Interviewer: The target is flavodoxin from Lachnospiraceae.

Target sequence: MSTCIVYYSKHHENTKKVLDAIKAVDSDVVLIDSTQKREADLHGYDRIGFASGIYYSKFAEQILNFAKINLPPQKDVFYIATSGNPLKRYFDSIAEIAEDKQCNELGRFQCKGFDTFGPFKLVGGIQKGHPTEDEITDAVEFYKSL

Starting minibinder: NEGARLLARLLELKDSGDEEAKRRFLREVRRKLEEAQRRGDPIRIVARYADIYYLAAYFGFAESEEERLRTFDQAEPVMIAAAKAAQ

Predicted complex (target, then binder):
Amino acid sequence: MSTCIVYYSKHHENTKKVLDAIKAVDSDVVLIDSTQKREADLHGYDRIGFASGIYYSKFAEQILNFAKINLPPQKDVFYIATSGNPLKRYFDSIAEIAEDKQCNELGRFQCKGFDTFGPFKLVGGIQKGHPTEDEITDAVEFYKSL
Amino acid sequence: NEGARLLARLLELKDSGDEEAKRRFLREVRRKLEEAQRRGDPIRIVARYADIYYLAAYFGFAESEEERLRTFDQAEPVMIAAAKAAQ
């Protein structure tokens, strides 16, 4: 079974920390940095993940655009998000794209991350110290359960 | 100036345990946001109220999870519009 995870990780590297832990337990997973590639052939992967921080209530535009261009139809997909205020609706952006392509959602995971974006800037950031070791373990458990 | 005073009051209330004062503050900031929108105030002013409204809900000033989520729904579009205008 082959898996790739397309990701966007900026500010504090919250998402990258999670993905590094996943890579440590599954060395065969392919991590694709959406800031370095806009196109990739995803047809050869059995499972395709999208991992991002939350910006303006959505996954990063880099991830959304990458999915629009590159996600083949009828693939198994999963989502990973990190944010200062994890809300279920933040997955709507990426899930809508995958649903339009008739993809099968395997699962979604989110956790807290140190966040200085938007209103949290006014208070010097929120969720300092997140993701914690326990939250990262939970993400690895989520990945293993797919 | 008013934004700074509201933010300072939010931070004071956040640690206070005075739940009724928190509820009154959330209602006050909602009212200020809505008045600024009605007046057609510059988006940067409206967004300041939206940010404070969001933070108040985030720190637990709403009386229910339903109100908390409605607060985020009301504030986030304003924050998004302000970010677009600043580009």

Designer: All the structures and outcomes here are computed predictions, judged at the binding interface, rather than measurements.

Interviewer: What would you expect from L7V/F72A in the binder?

Designer: Expect much weaker binding. The binder's Leu7 rests against target Leu122, and its Phe72 against target Asn85 and Leu87. The smaller replacements hardly reach the target, and binder Glu76 also loses its hydrogen bond to target Tyr90. Lost packing probably matters, though the mutations can't be separated. The starting design stays the baseline.

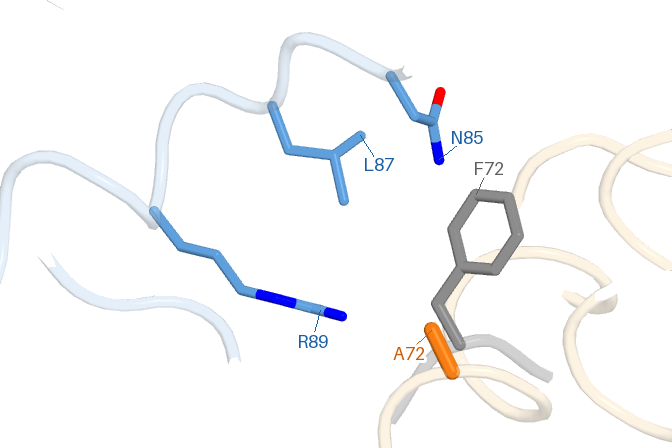
F72A beside target Asn85, Leu87 and Arg89, with the old side chain gray, the new one orange and target residues blue. Only one of the repeated predictions is pictured each time, with dashes for its possible hydrogen bonds; the discussion ignores those that don't recur across predictions.

Interviewer: Does L7V/L55F/F59L/F72W damage binding?

Designer: It does; predicted binding suffers badly, and no reliable pose emerges. In the baseline, binder Leu55 on helix 3 fits against a hydrophobic patch of target Pro119, Phe120, Leu122 and Val123. A ring might crowd that patch, but there are no new contacts to check this against.

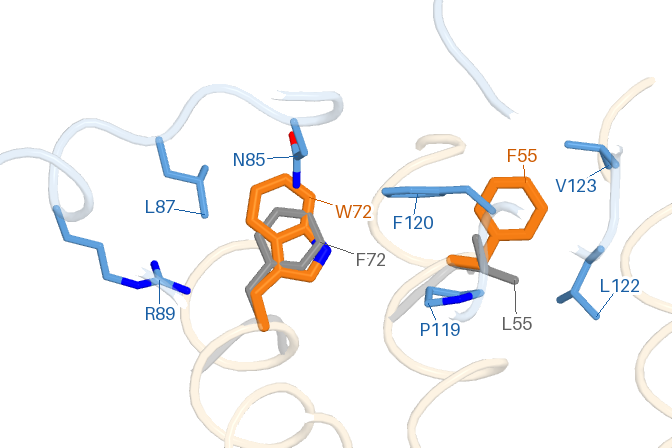
L55F and F72W, with target residues including Asn85, Leu87, Pro119 and Phe120.

Interviewer: Does D15E/Y58F make the binder stickier?

Designer: Yes, it is predicted to be stickier, and this variant becomes the baseline. Without the hydroxyl, binder residue 58 gives up hydrogen bonds to target Gln127 and the Gly84 backbone, while its ring still lies against Asn85, Phe120 and Ile126. Those bonds may not repay the cost of taking a hydroxyl out of water. Binder residue 15 has no consistent contact in either form, but could still contribute.

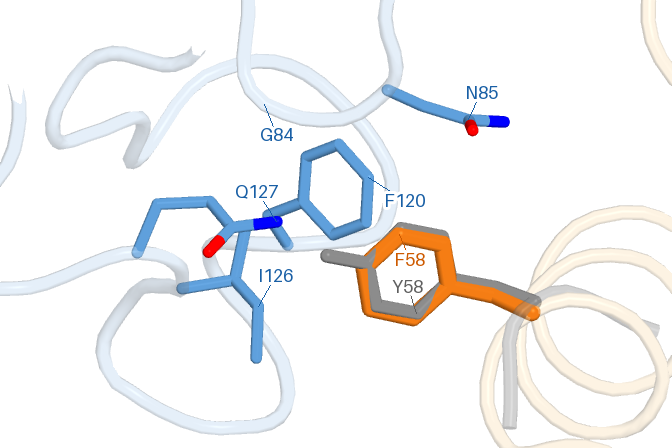
Y58F among target Gly84, Asn85, Phe120, Ile126 and Gln127.

Interviewer: What should I expect from Y54F/L55I?

Designer: Much weaker predicted binding. Removing this hydroxyl costs binder residue 54 its hydrogen bond to target Asn85, although the ring stays on Pro119 and Phe120. Isoleucine at binder position 55 branches closer to the backbone than leucine and loses target Phe120. Either loss could matter.

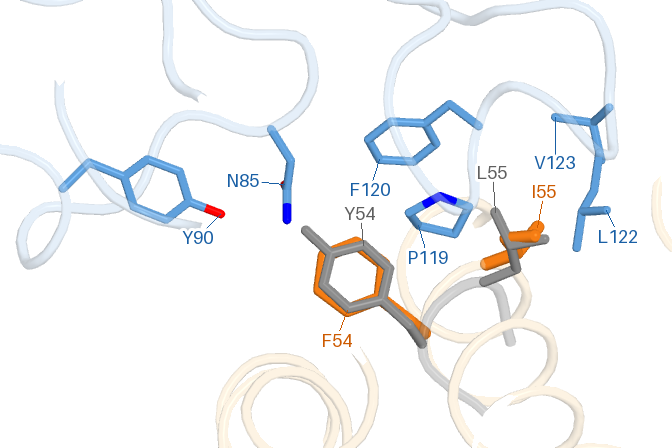
Y54F and L55I near target Asn85, Pro119, Phe120, Leu122 and Val123.

Interviewer: Assess whether D51M/Y54H damages binding.

Designer: It does; modelled binding falls sharply. Binder Met51 touches target Pro119 and Leu122 as the aspartate does. Binder His54 keeps the ring contacts but lacks the bond to target Asn85, plausibly because it is shorter than tyrosine. Binder Phe59 also comes away from target Ile126.

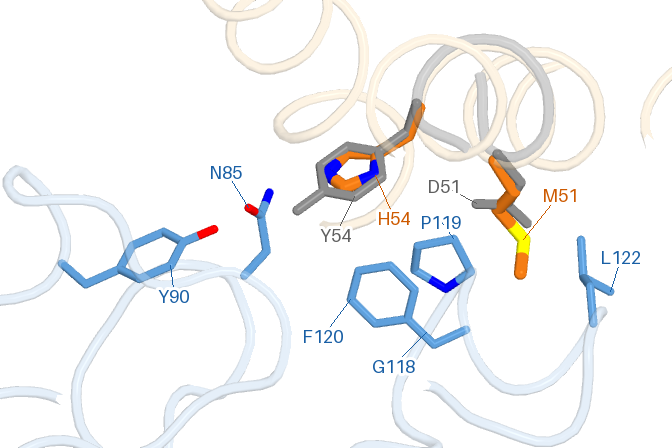
D51M and Y54H near target Asn85, Pro119, Phe120 and Leu122.

Interviewer: Is the binder stickier with D51N/Y54Q?

Designer: No, it is predicted to be far less sticky, with no trustworthy placement on the target. The binder loses a charge at 51 and an aromatic ring at 54. Glutamine can form hydrogen bonds, but may be a poor substitute for a broad ring against target Pro119 and Phe120.

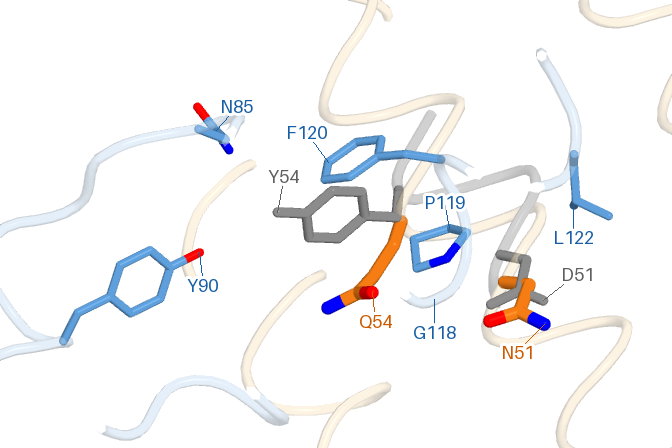
D51N and Y54Q, with target Asn85, Pro119, Phe120 and Leu122.

Interviewer: What would Y54T/R68A/F72V/A83Y do?

Designer: Expect a large loss of binding. Binder Thr54 keeps only target Pro119, Val72 loses target Asn85 and Leu87, and Ala68 gives up a faint touch on target Asn85. Binder Tyr83 meets target Tyr56, as alanine already does. Despite some new contacts, binder Glu76 loses its salt bridge to target Arg89 and its hydrogen bond to Tyr90. Removing the rings may unsettle the neighbouring polar contacts too.

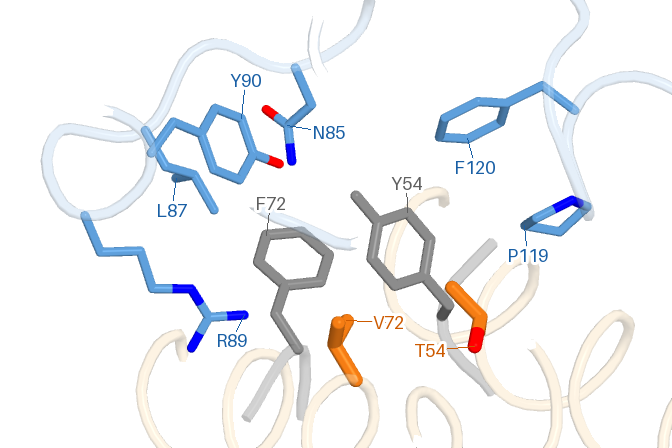
Y54T and F72V near target Asn85, Leu87, Arg89, Pro119 and Phe120.

Interviewer: Does F58M/L69W/F72H/A83W harm binding?

Designer: It does, severely, in the prediction, and the bound arrangement is uncertain. The binder trades its phenylalanines at 58 and 72 for a flexible chain and a more polar ring, and adds bulky tryptophans. Poorer packing or crowding could be responsible.

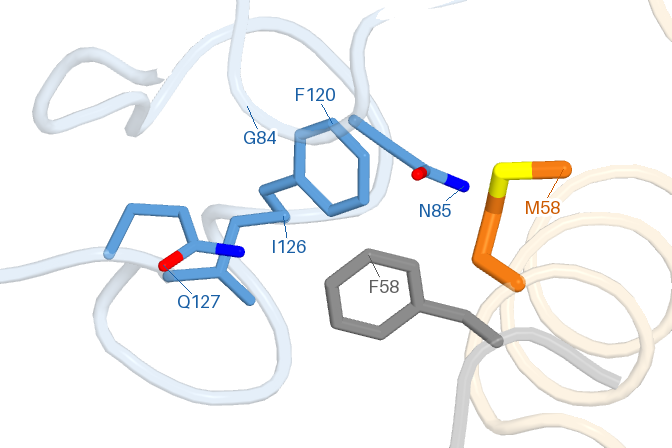
F58M, with target Asn85, Phe120 and Ile126.

Interviewer: Does D51M/L55V/E76Q/I80L make it stickier?

Designer: No, far less sticky as modelled. Binder Val55 reaches only Pro119 of the target's hydrophobic patch. Binder Gln76 lies against target Tyr56, without glutamate's salt bridge to Arg89 or hydrogen bonds to Ser57 and Tyr90. Binder Met51 adds target Lys121, and binder Leu80 keeps target Tyr56. The lost reach and charge look the likeliest causes.

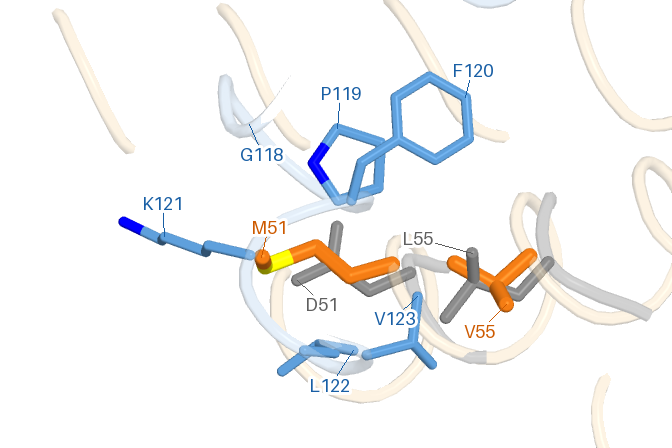
D51M and L55V near target Pro119, Phe120, Lys121, Leu122 and Val123.

Interviewer: What would you expect from D73L/M79L?

Designer: Expect stronger binding, and both mutations join the baseline. On helix 4, binder residue 73 exchanges a salt bridge with target Arg89 for packing against it. Arginine's hydrocarbon stem can suit leucine, and salt bridges often gain little in competition with water. Binder Leu79 keeps target Pro119 with a less flexible side chain than methionine. Either could supply the gain.

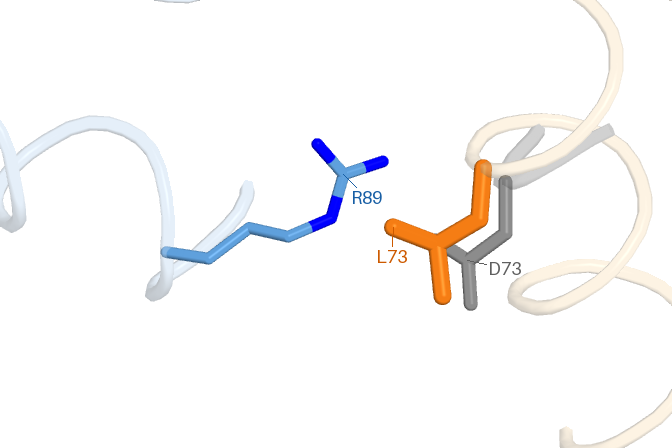
D73L beside target Arg89.

Interviewer: Assess whether R23N/A47G/Q74L/L79I damages binding.

Designer: It doesn't; predicted binding improves, making this the new baseline. Binder positions 23, 47 and 74 have no lasting target contact before or after, and Ile79 sits on target Pro119 as leucine does. The contacts don't explain the improvement.

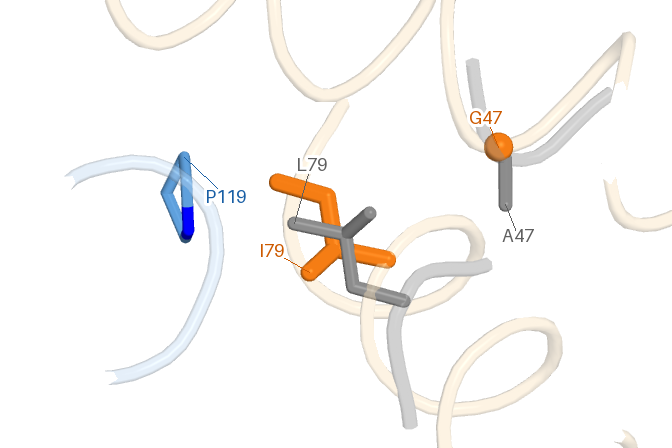
L79I and A47G, with target Pro119.

Interviewer: Is it stickier with L74M/A86E?

Designer: No, about equally sticky in the prediction, so the baseline stays. Neither of these helix 4 positions engages the target consistently in either form, which fits the lack of effect.

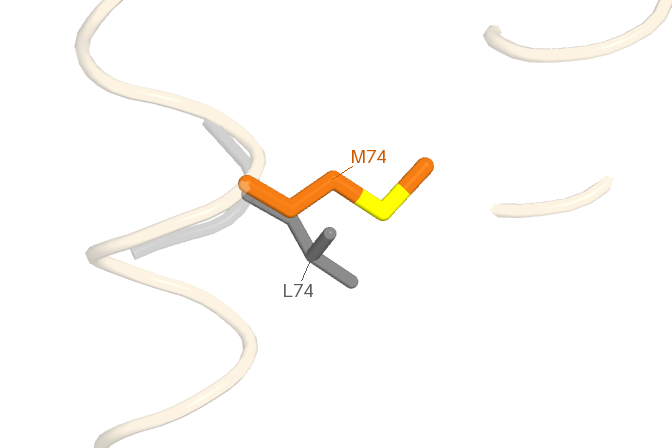
L74M, with no target residue near enough to draw.

Interviewer: What should F58I/A83V do?

Designer: Expect weaker binding. Binder Ile58 touches the same target residues as phenylalanine, and binder Val83 adds target Phe117 to its Tyr56 contact, but binder Phe59 loses target Ile126. A branched chain may fill the site less well than a flat ring, though the valine could also be responsible.

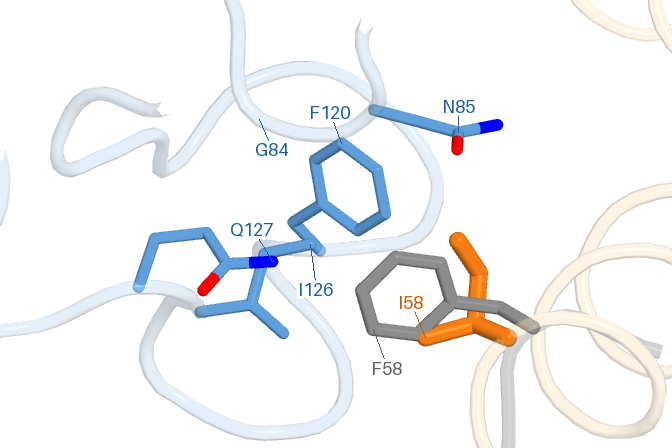
F58I among target Asn85, Phe120 and Ile126.

Interviewer: Does R48F/D51Y/F58I/I79F hurt binding?

Designer: It does; computed binding is far worse, with no dependable pose. In the baseline, binder Arg48, Asp51 and Ile79 gather around target Pro119 and Leu122. Aromatic rings at all three might overfill that area, while binder position 58 again loses its ring.

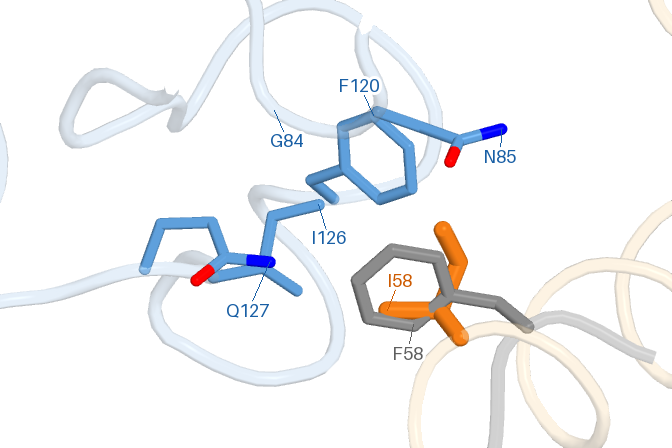
F58I, with target Gly84, Asn85, Phe120, Ile126 and Gln127.

Interviewer: Does L7I/L73S make the binder stickier?

Designer: No, it is predicted to be less sticky. Binder Ile7 still meets target Leu122, whereas binder Ser73 only grazes target Arg89. Serine offers neither leucine's packing nor aspartate's charge, so it is the likelier cause, though it isn't isolated.

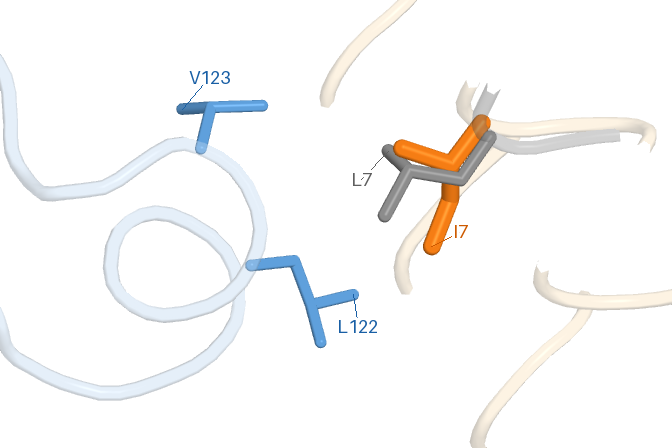
L7I near target Leu122 and Val123.

Interviewer: What would you expect from R48K/R68V?

Designer: Expect much weaker binding. Binder Lys48 keeps the positive charge but loses arginine's contact with target Leu122, and binder Val68 no longer brushes target Asn85. Binder Leu55 also loses target Val123, while binder Lys84 gains target Tyr56. Arginine's reach may matter, but these modest changes only partly explain so large a drop.

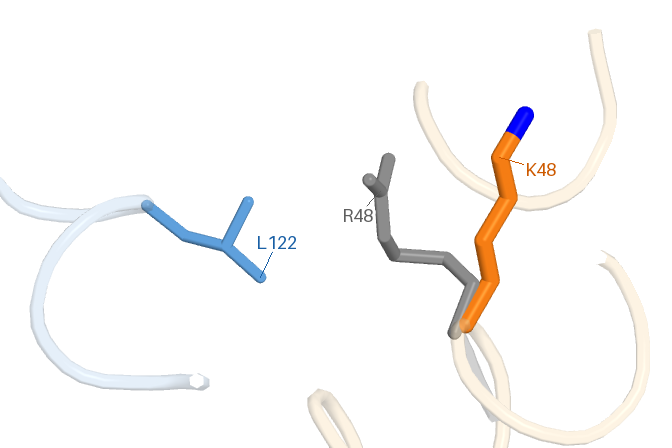
R48K beside target Leu122.

Interviewer: Which design comes out best overall?

Designer: The one carrying D15E/R23N/A47G/Y58F/D73L/Q74L/M79I. It is predicted to bind far better than the start, with a confidently modelled interface.

Final sequence: NEGARLLARLLELKESGDEEAKNRFLREVRRKLEEAQRRGDPIRIVGRYADIYYLAAFFGFAESEEERLRTFLLAEPVIIAAAKAAQ

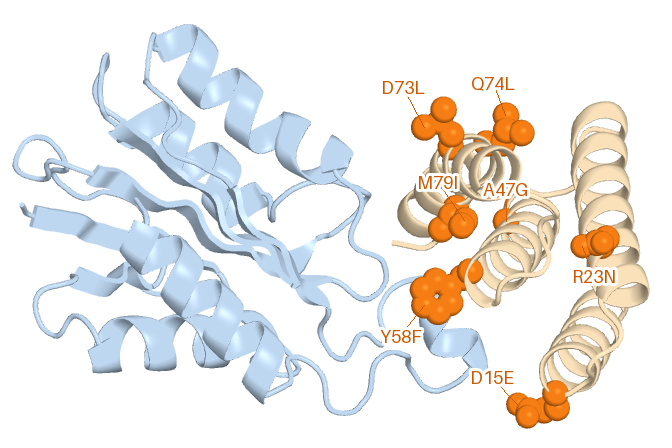
The final complex, with the target pale blue, the binder pale orange and side chains that differ from the start as orange spheres.

Interviewer: What does this target want from a binder?

Designer: The predictions favor closely fitted, mostly hydrophobic cover for target Pro119, Phe120, Leu122, Val123 and Ile126. The binder's helix 3 supplies Tyr54, whose hydroxyl also bonds to target Asn85, a full-length leucine at 55, and phenylalanines at 58 and 59. Binder Leu7, Arg48, Asp51 and Ile79 complete that cover.

On helix 4, they favor Phe72 against target Asn85 and Leu87, a leucine at 73 against target Arg89, and a charged Glu76 linking target Ser57, Arg89 and Tyr90. Binder Ile80 and Ala83 provide nonpolar contact with target Tyr56.

They disfavor variants that shrink the central side chains, replace the binder's Tyr54, Glu76 or Arg48, or add several bulky rings together. Because every variant combines mutations, these preferences for individual positions remain inferences.